# Substitutions in a minibinder against a Campbellbacteria diphosphohydrolase domain

The surface covered by the binder was mostly helical, with a stretch of aromatic and aliphatic side chains bordered by charged ones. It belonged to the dATP/dGTP diphosphohydrolase N-terminal domain-containing protein from Candidatus Campbellbacteria, and the binder was a 75-residue miniprotein. All structures and binding effects described here were computed, and none were measured.

Target sequence: MERYQYARAVEKMMEAIPKEIGERKFHSEKHAYACSAEEKYAHCKYLLNNVLSLFDIGKKEKASRHLAFAQALLWTQSKFSIKELMEANMPDEAEFSEYK

Starting binder sequence: VSDVDFEELKKNEYAKENIIEMLIFSIFLMVLEKSKDSEKAKKAVVKNGKKLFKEHGLMSDERYDEVVRDMKSLF

The two are predicted to dock like this:
Amino acid sequence: MERYQYARAVEKMMEAIPKEIGERKFHSEKHAYACSAEEKYAHCKYLLNNVLSLFDIGKKEKASRHLAFAQALLWTQSKFSIKELMEANMPDEAEFSEYK
Amino acid sequence: VSDVDFEELKKNEYAKENIIEMLIFSIFLMVLEKSKDSEKAKKAVVKNGKKLFKEHGLMSDERYDEVVRDMKSLF
Repeated sequence: MERYQYARAVEKMMEAIPKEIGERKFHSEKHAYACSAEEKYAHCKYLLNNVLSLFDIGKKEKASRHLAFAQALLWTQSKFSIKELMEANMPDEAEFSEYK
Repeated sequence: VSDVDFEELKKNEYAKENIIEMLIFSIFLMVLEKSKDSEKAKKAVVKNGKKLFKEHGLMSDERYDEVVRDMKSLF
């Protein structure tokens, strides 16, 4: 995926998270307990906020996996369908057509 | 996860890899939520998830192990 695709996907995922919830990394003691919707949203924001910075320092696989884990948190809470997640990550239709 | 249409997923070469990784992490999250036990959730990903994804031709064992090892850096 290109940088613009990561940026667009991050923006789409952020729109599904309540604005009043701030980013918060799972506390290590809590990930055995950390299954509340609010805790998942907070961690989701933490991951999403790191995607582009990881990409920009050349860590593309880590950037991709941060996005994938955030998407898993949202998918398991029924915020997006598989199709919607695929569409969020896909290139623009015009760019996609050029590469076929 | 087992109710996902893996054959439809495999038709989309571009989106396949990213969604496969998302589904691996979803197994971890679902087991973690039910069991409240991170070690049980890790075992489910390593044992049951790996078998499922291999049987459907979604990911090699070597790539799967790499993704699972990297998962712990996401906490």

In the starting model, the binder's second helix lay along target Ala68, Phe69, Ala72 and Trp75. Its fourth helix met target Arg65 and His66, and the loop before the second helix covered target Met86, Met90 and Pro91. Each variant was built by substituting binder residues in the best design so far.

## Variant 1: Tyr14Trp, Leu74Ala

Loop residue Tyr14 touched target Met1, Met90 and Pro91 and hydrogen-bonded to Gln5 and the Asn89 backbone. Leu74, in the fourth helix, rested against target Leu47, Arg65, His66 and Phe69.

Carrying both substitutions, the modelled complex appeared less stable than the starting one, which was retained. Trp14 reached target Phe96 but lost the hydrogen bonds, while Ala74 only grazed target Arg65. Either loss could have mattered.

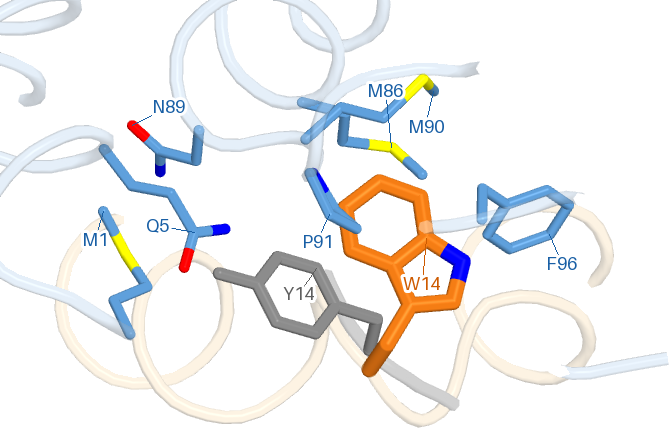
Tyr14Trp near target Gln5, Asn89, Met90, Pro91 and Phe96, with the old side chain gray, the new one orange and target residues blue. In every panel, a dashed line is a polar contact in that particular model; only those that persist from model to model count as bonds in the text.

## Variant 2: Ser26Ala, Met30Glu

In the second helix, Ser26 lay against target Trp75, and Met30 against target Thr76.

Predicted affinity rose above that of the starting design, and both substitutions were carried forward. Ala26 kept the Trp75 contact, whereas Glu30 hardly reached the target. Alanine favors helices and may suit an aromatic neighbor better than serine does, but its contribution was not isolated.

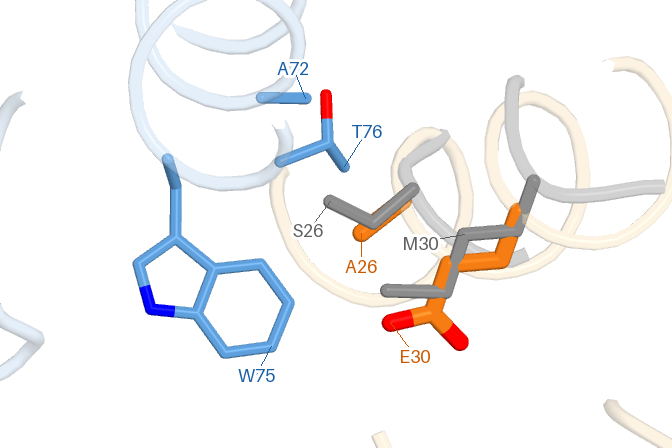
Ser26Ala and Met30Glu beside target Ala72, Trp75 and Thr76.

## Variant 3: Lys36Gly, Val68Ala, Phe75Tyr

Loop residue Lys36 brushed target Ala34, Val68 in the fourth helix had no lasting target contact, and the terminal Phe75 touched target Phe69.

The modelled grip was tighter than before, so this became the best design so far. Tyr75 contacted both target Phe26 and Phe69, while Gly36 and Ala68 made little or no contact. Aromatic packing may have helped, although the starting design's phenylalanine had also reached both rings.

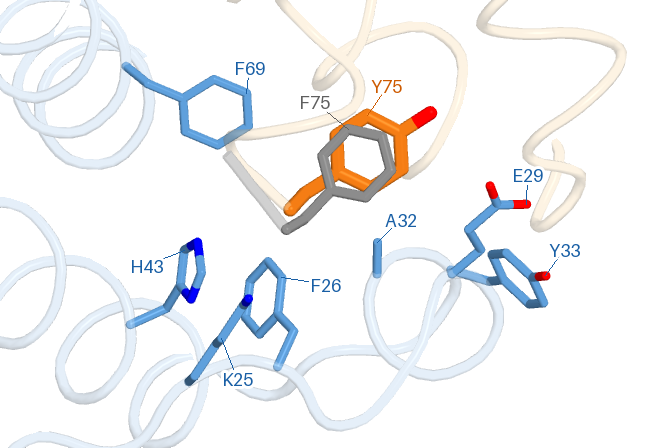
Phe75Tyr among target Phe26, Tyr33, His43 and Phe69.

## Variant 4: Asn12Val, Glu30Trp

Loop residue Asn12 leaned on target Met86, and Glu30 skimmed target Trp75 and Thr76.

Together, the substitutions decreased predicted affinity and were dropped. Val12 still touched Met86, but Trp30 found no steady partner, and binder Tyr75 lost target Phe26. The large indole apparently added hydrophobic surface without adding interface.

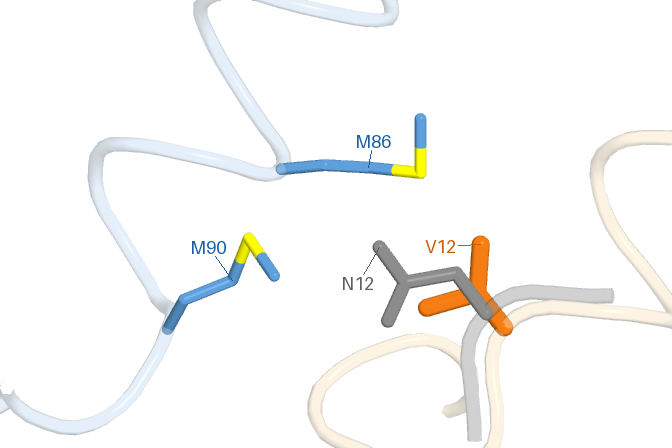
Asn12Val near target Met86 and Met90.

## Variant 5: Asn12Leu, Leu23Val, Gly36Tyr

Asn12 touched target Met86, Leu23 in the second helix touched target Trp75, and Gly36 only just reached target Tyr33.

Predicted affinity was severely compromised, and the variant was discarded. Leu12 kept Met86 and Tyr36 settled against Tyr33, but both Val23 and binder Val4 lost Trp75. Valine is shorter than leucine and less suited to a helix, so uncovering that tryptophan was a plausible cause.

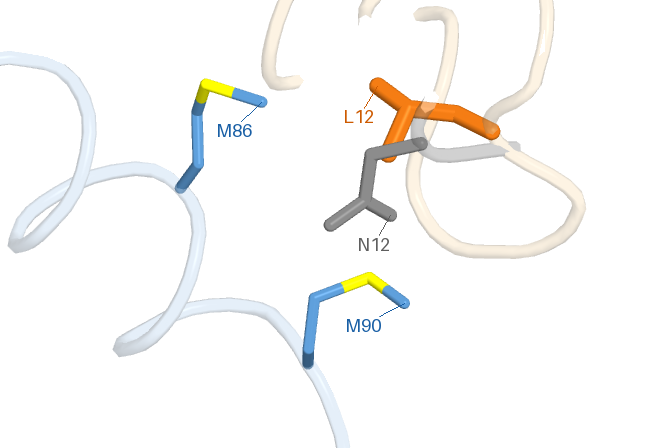
Asn12Leu beside target Met86 and Met90.

## Variant 6: Met22Arg, Leu32Tyr, Val67Gln

Met22, in the second helix, sat among target Ala68, Gln71, Ala72, Trp75 and Leu85. Leu32 grazed target Tyr33, and Val67 grazed target Arg65.

The computed binding outlook was strongly negative, and nothing was kept. The binder could not be placed reliably on the target. A charge in the largely nonpolar Met22 pocket was the likeliest problem.

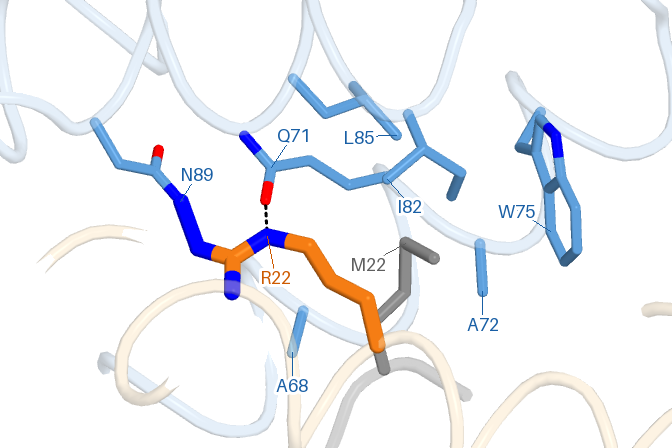
Met22Arg with target Ala68, Gln71, Ala72, Trp75 and Leu85.

## Variant 7: Glu21Tyr, Leu32Val

Glu21, in the second helix, formed a salt bridge with target Arg65, while Leu32 lay at the fringe of target Tyr33.

With this pair, the predicted complex appeared far less stable than the best design so far. Tyr21 lay against target Ser64 and Arg65, and Val32 against Tyr33, but the binder shifted and its Asn12 and Ala15 left target Met86. Trading an acid for a bulky ring beside Arg65 may have prompted the movement.

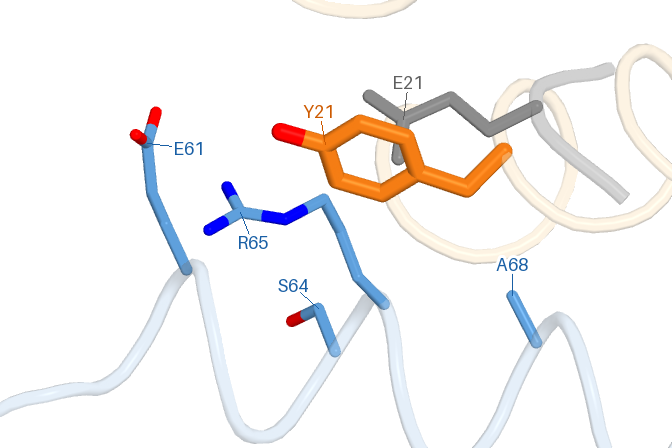
Glu21Tyr near target Glu61, Ser64, Arg65 and Ala68.

## Variant 8: Glu21Arg, Arg63Phe

Glu21 paired with target Arg65. Arg63, in the fourth helix, bridged to target Glu61 while also lying near Arg65.

This variant's predicted affinity sank far below that of the best design so far. Arg21 lay against target Ser64, Arg65 and Ala68, and Phe63 made no stable contact. Both salt bridges were gone, and placing one arginine against another probably added repulsion.

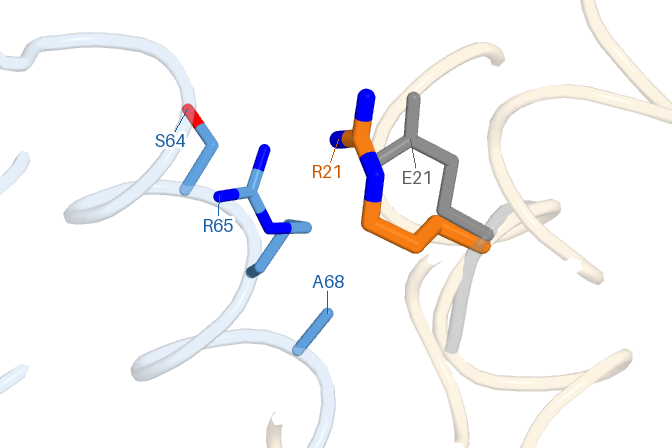
Glu21Arg beside target Ser64, Arg65 and Ala68.

## Variant 9: Glu66Arg, Leu74Phe

Glu66, in the fourth helix, bridged to target Arg65 near Glu61. Leu74 touched target Arg65, His66 and Phe69, and its backbone hydrogen-bonded to His43.

The computed grip was looser than before, and the pair was set aside. Arg66 bridged to Glu61 but faced Arg65, and binder Arg63 lost its own Glu61 bridge. Phe74 gained target Leu47 but lost the His43 bond. The new contacts seemed only to displace existing ones.

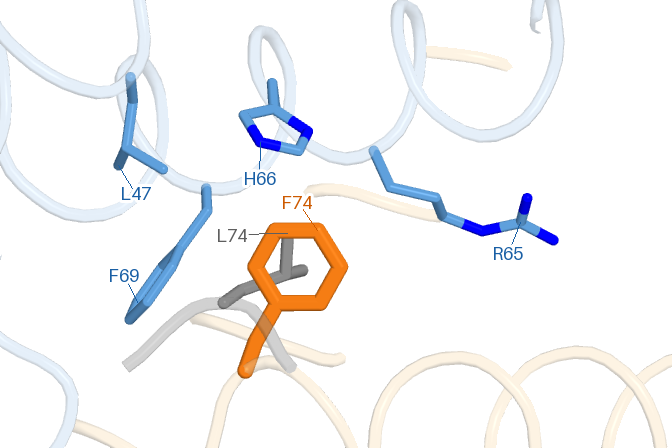
Leu74Phe among target Leu47, Arg65, His66 and Phe69.

## Variant 10: Met22Ile, Glu33Thr

Met22 filled the pocket beside target Trp75, and Glu33, late in the second helix, formed a salt bridge with target Lys40.

These substitutions lowered predicted affinity and were not kept. Ile22 retained most of the pocket but missed Trp75, while Thr33 offered Lys40 only a hydrogen bond. Shorter reach, lost charge or both could have been responsible.

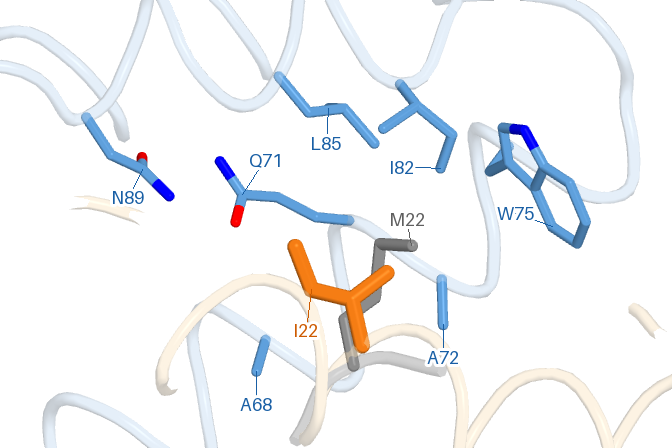
Met22Ile with target Ala68, Gln71, Ala72, Trp75 and Leu85.

## Variant 11: Ile19Leu, Glu30Tyr, Glu66Arg

Ile19, early in the second helix, touched target Ile82, Leu85 and Met86. Glu30 skimmed target Trp75 and Thr76, and Glu66 paired with target Arg65.

Modelled affinity was badly impaired, and the variant was dropped. Leu19 missed Ile82, binder Met22 lost Leu85, and Tyr30 found no steady partner. Arg66 faced Arg65 without any compensating bridge, so repulsion may have compounded the altered packing.

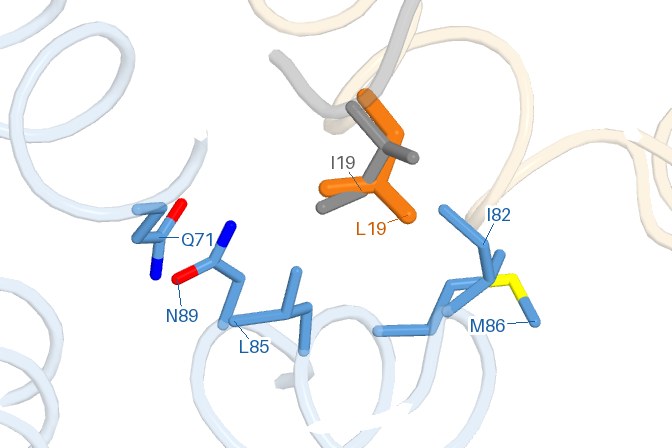
Ile19Leu near target Ile82, Leu85 and Met86.

## Variant 12: Leu29Pro, Val67Leu

Leu29, in the second helix, nestled against target Phe69, Ala72 and Leu73. Val67 made only glancing contact with target Arg65.

The predicted outlook for binding was much poorer, with no dependable bound arrangement, and neither substitution was kept. Proline lacks the backbone hydrogen that a helix needs, so it probably distorted the main binding helix.

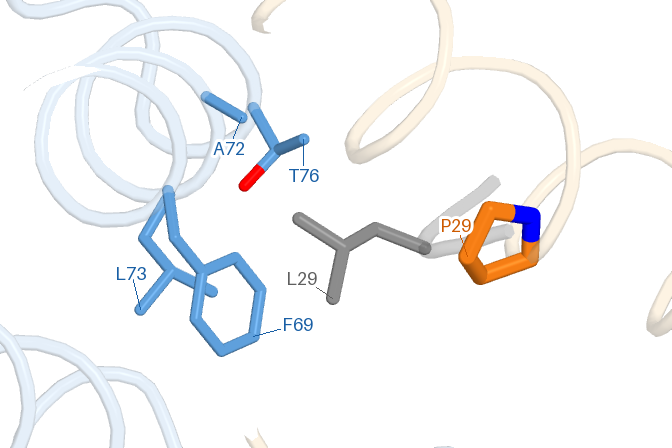
Leu29Pro beside target Phe69, Ala72, Leu73 and Thr76.

## Variant 13: Ala26Glu, Leu29Lys

Ala26 lay against target Trp75, one helical turn from where Leu29 met target Phe69, Ala72 and Leu73.

Carrying these substitutions, the computed complex appeared much less stable than the best design so far. No trustworthy placement emerged. Both introduced charges on a nonpolar face, where shedding water would probably be costly.

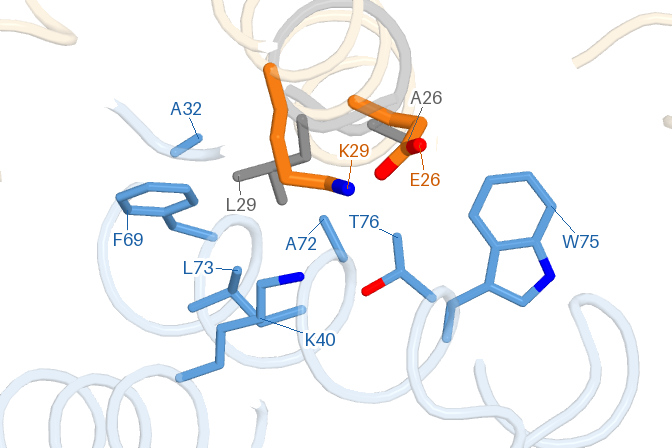
Ala26Glu and Leu29Lys near target Phe69, Ala72, Leu73 and Trp75.

## Variant 14: Ile19Met, Tyr75Phe

Ile19 contacted target Ile82, Leu85 and Met86, while Tyr75 contacted target Phe26 and Phe69.

Predicted affinity fell below that of the best design so far. Met19 missed Ile82, whereas Phe75 kept both rings and added target Lys25 and Glu29. Binder Met22 lost target Leu85, as it had with Ile19Leu, and binder Leu29 lost target Phe69. Disturbed central packing may have outweighed the gains at the tail.

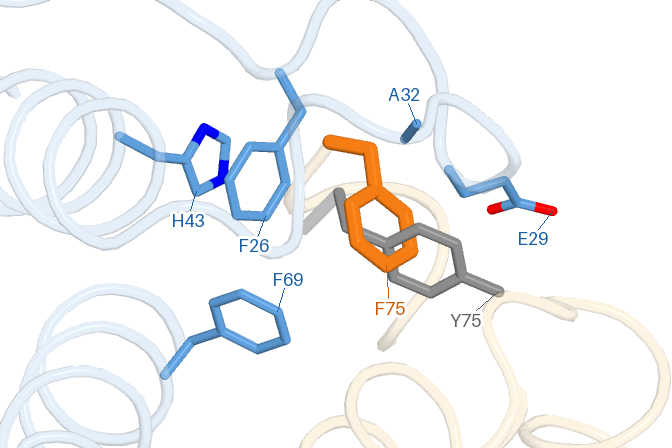
Tyr75Phe among target Phe26, Glu29, His43 and Phe69.

## Variant 15: Met22Asn, Leu32Asp

Met22 occupied the pocket between target Ala68, Trp75 and Leu85, and Leu32 brushed target Tyr33.

The predicted grip was far looser than before, and the pair was discarded. Asp32 hydrogen-bonded to the Tyr33 backbone, but Asn22 scarcely touched the pocket, and binder Glu21 and Glu66 lost their bridges to target Arg65. Asparagine was probably too short and polar for this site.

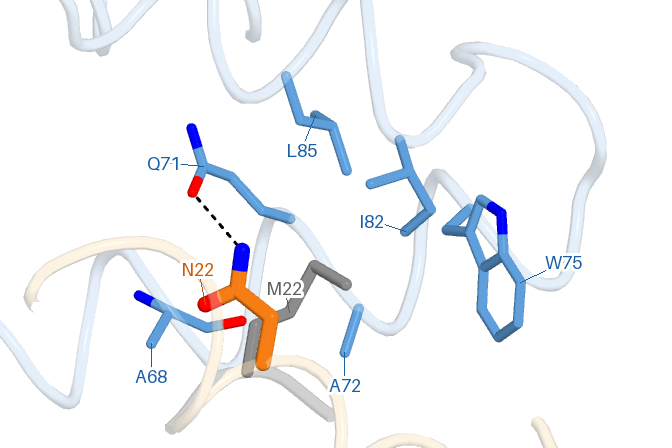
Met22Asn with target Ala68, Gln71, Ala72, Trp75 and Leu85.

## Variant 16: Leu29Phe, Glu66Asp

Leu29 touched target Phe69, Ala72 and Leu73, and Glu66 bridged to target Arg65.

The two changes reduced predicted affinity and were not adopted. Phe29 kept leucine's partners and added target Tyr33, but Asp66 hardly reached Arg65, and binder Phe25 lost that arginine too. The acid may have needed glutamate's length, although crowding by Phe29 could not be excluded.

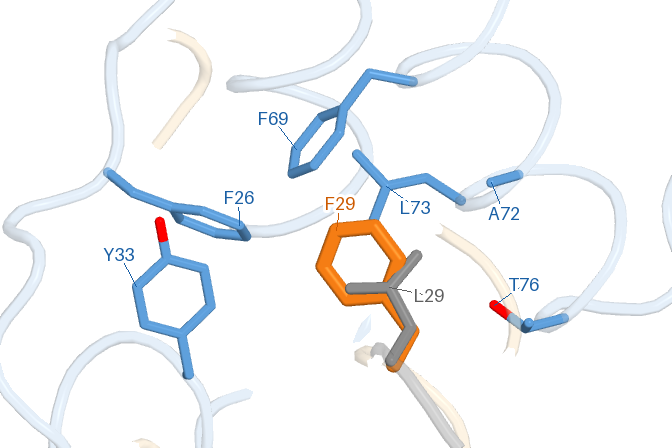
Leu29Phe near target Tyr33, Phe69, Ala72 and Leu73.

## Variant 17: Ala15Ser, Leu29Phe, Asp70Arg

Loop residue Ala15 touched target Met86, and Leu29 sat by target Phe69, Ala72 and Leu73. Asp70, in the fourth helix, formed a salt bridge with target Arg65.

Computed affinity was heavily compromised, and the variant was dropped. Ser15 hydrogen-bonded to the target Asn89 backbone, Phe29 added target Thr76, and Arg70 paired with target Glu61. The binder shifted, and its Val1 and Val4 left target Trp75. Reversing a charge beside Arg65 may have contributed.

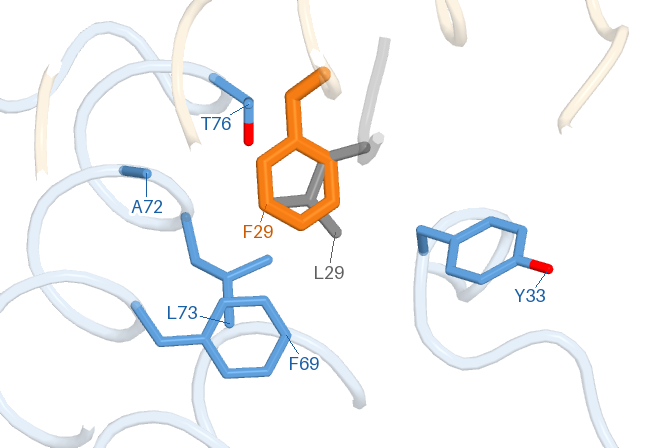
Leu29Phe beside target Phe69, Ala72, Leu73 and Thr76.

## Variant 18: Met22Tyr, Leu29Met

Met22 and Leu29 flanked target Ala72, the former also touching target Trp75 and the latter target Phe69.

The modelled binding outlook was sharply negative, and neither change was kept. The binder had no convincing position on the target. A rigid ring may not have fitted the Met22 pocket, though Leu29Met could have shared the blame.

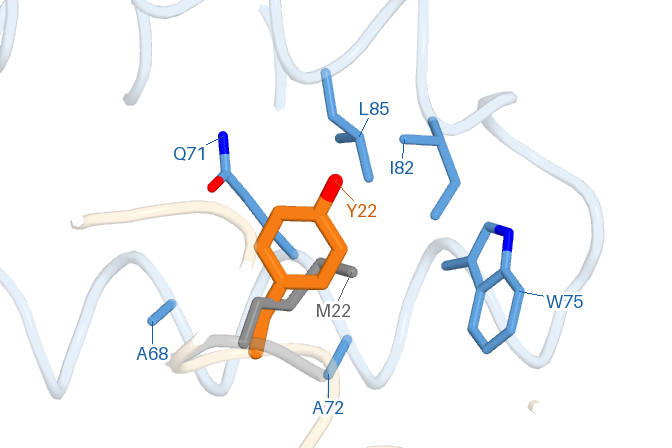
Met22Tyr with target Ala68, Gln71, Ala72, Trp75 and Leu85.

## Variant 19: Ile20Phe, Ser38Val

Neither Ile20, in the second helix, nor Ser38, in the third, had a steady contact with the target.

With both substitutions, the predicted complex appeared more stable than the best design so far, and they were carried forward. Val38 reached target Tyr33, while Phe20 still had no steady target partner. Binder Val4 gained target Ile82 as Ile19 lost it. Covering Tyr33 may have helped, but Phe20 could also have acted through the binder's own fold.

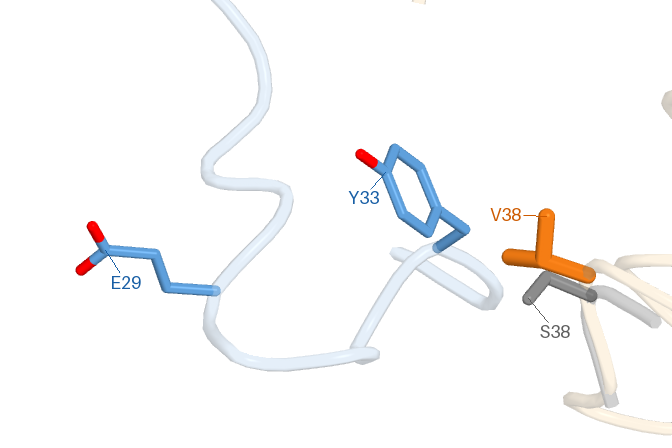
Ser38Val near target Glu29 and Tyr33.

## The resulting design

Variant 19 was the best overall, with a confidently modelled interface and much stronger predicted binding than the start. It carried Ile20Phe, Ser26Ala, Met30Glu, Lys36Gly, Ser38Val, Val68Ala and Phe75Tyr.

Final binder sequence: VSDVDFEELKKNEYAKENIFEMLIFAIFLEVLEKSGDVEKAKKAVVKNGKKLFKEHGLMSDERYDEVARDMKSLY

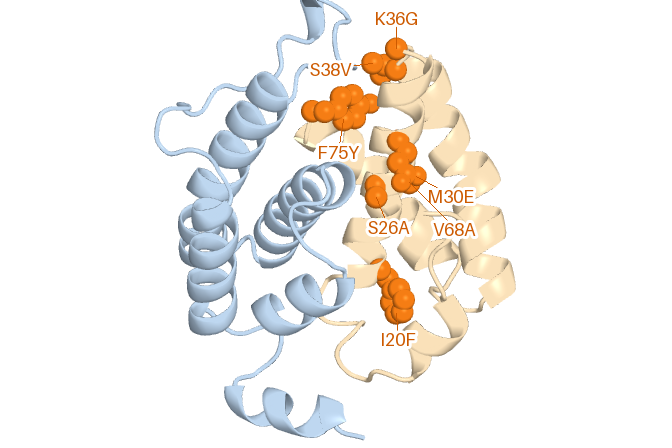
The final complex, with the target pale blue, the binder pale orange and side chains that differ from the start shown as orange spheres.

## What this target wants from a binder

The predictions favored an intact second helix with a closely fitted nonpolar face. On the binder, that meant flexible Met22 in the pocket beside target Trp75, Leu23 and small Ala26 against that ring, Phe25 and Leu29 on target Phe69, and Ile19 on target Leu85 and Met86. At the edges, they favored binder Leu74 by target His66, Tyr75 by target Phe26 and Val38 by target Tyr33.

Around that core, the favored designs placed acids near target Arg65 (binder Glu66 and Asp70) and Lys40 (binder Glu33), with binder Arg63 facing target Glu61. Glu21 also stayed, although its bridge to Arg65 was absent from the final model.

The predictions disfavored charges or proline on the nonpolar face, replacing Met22, reversing the acids around target Arg65, and large aromatics at binder position 30. Extra contacts often accompanied weaker predicted binding when existing ones were lost. Because every variant combined substitutions, these preferences remained inferences about individual positions.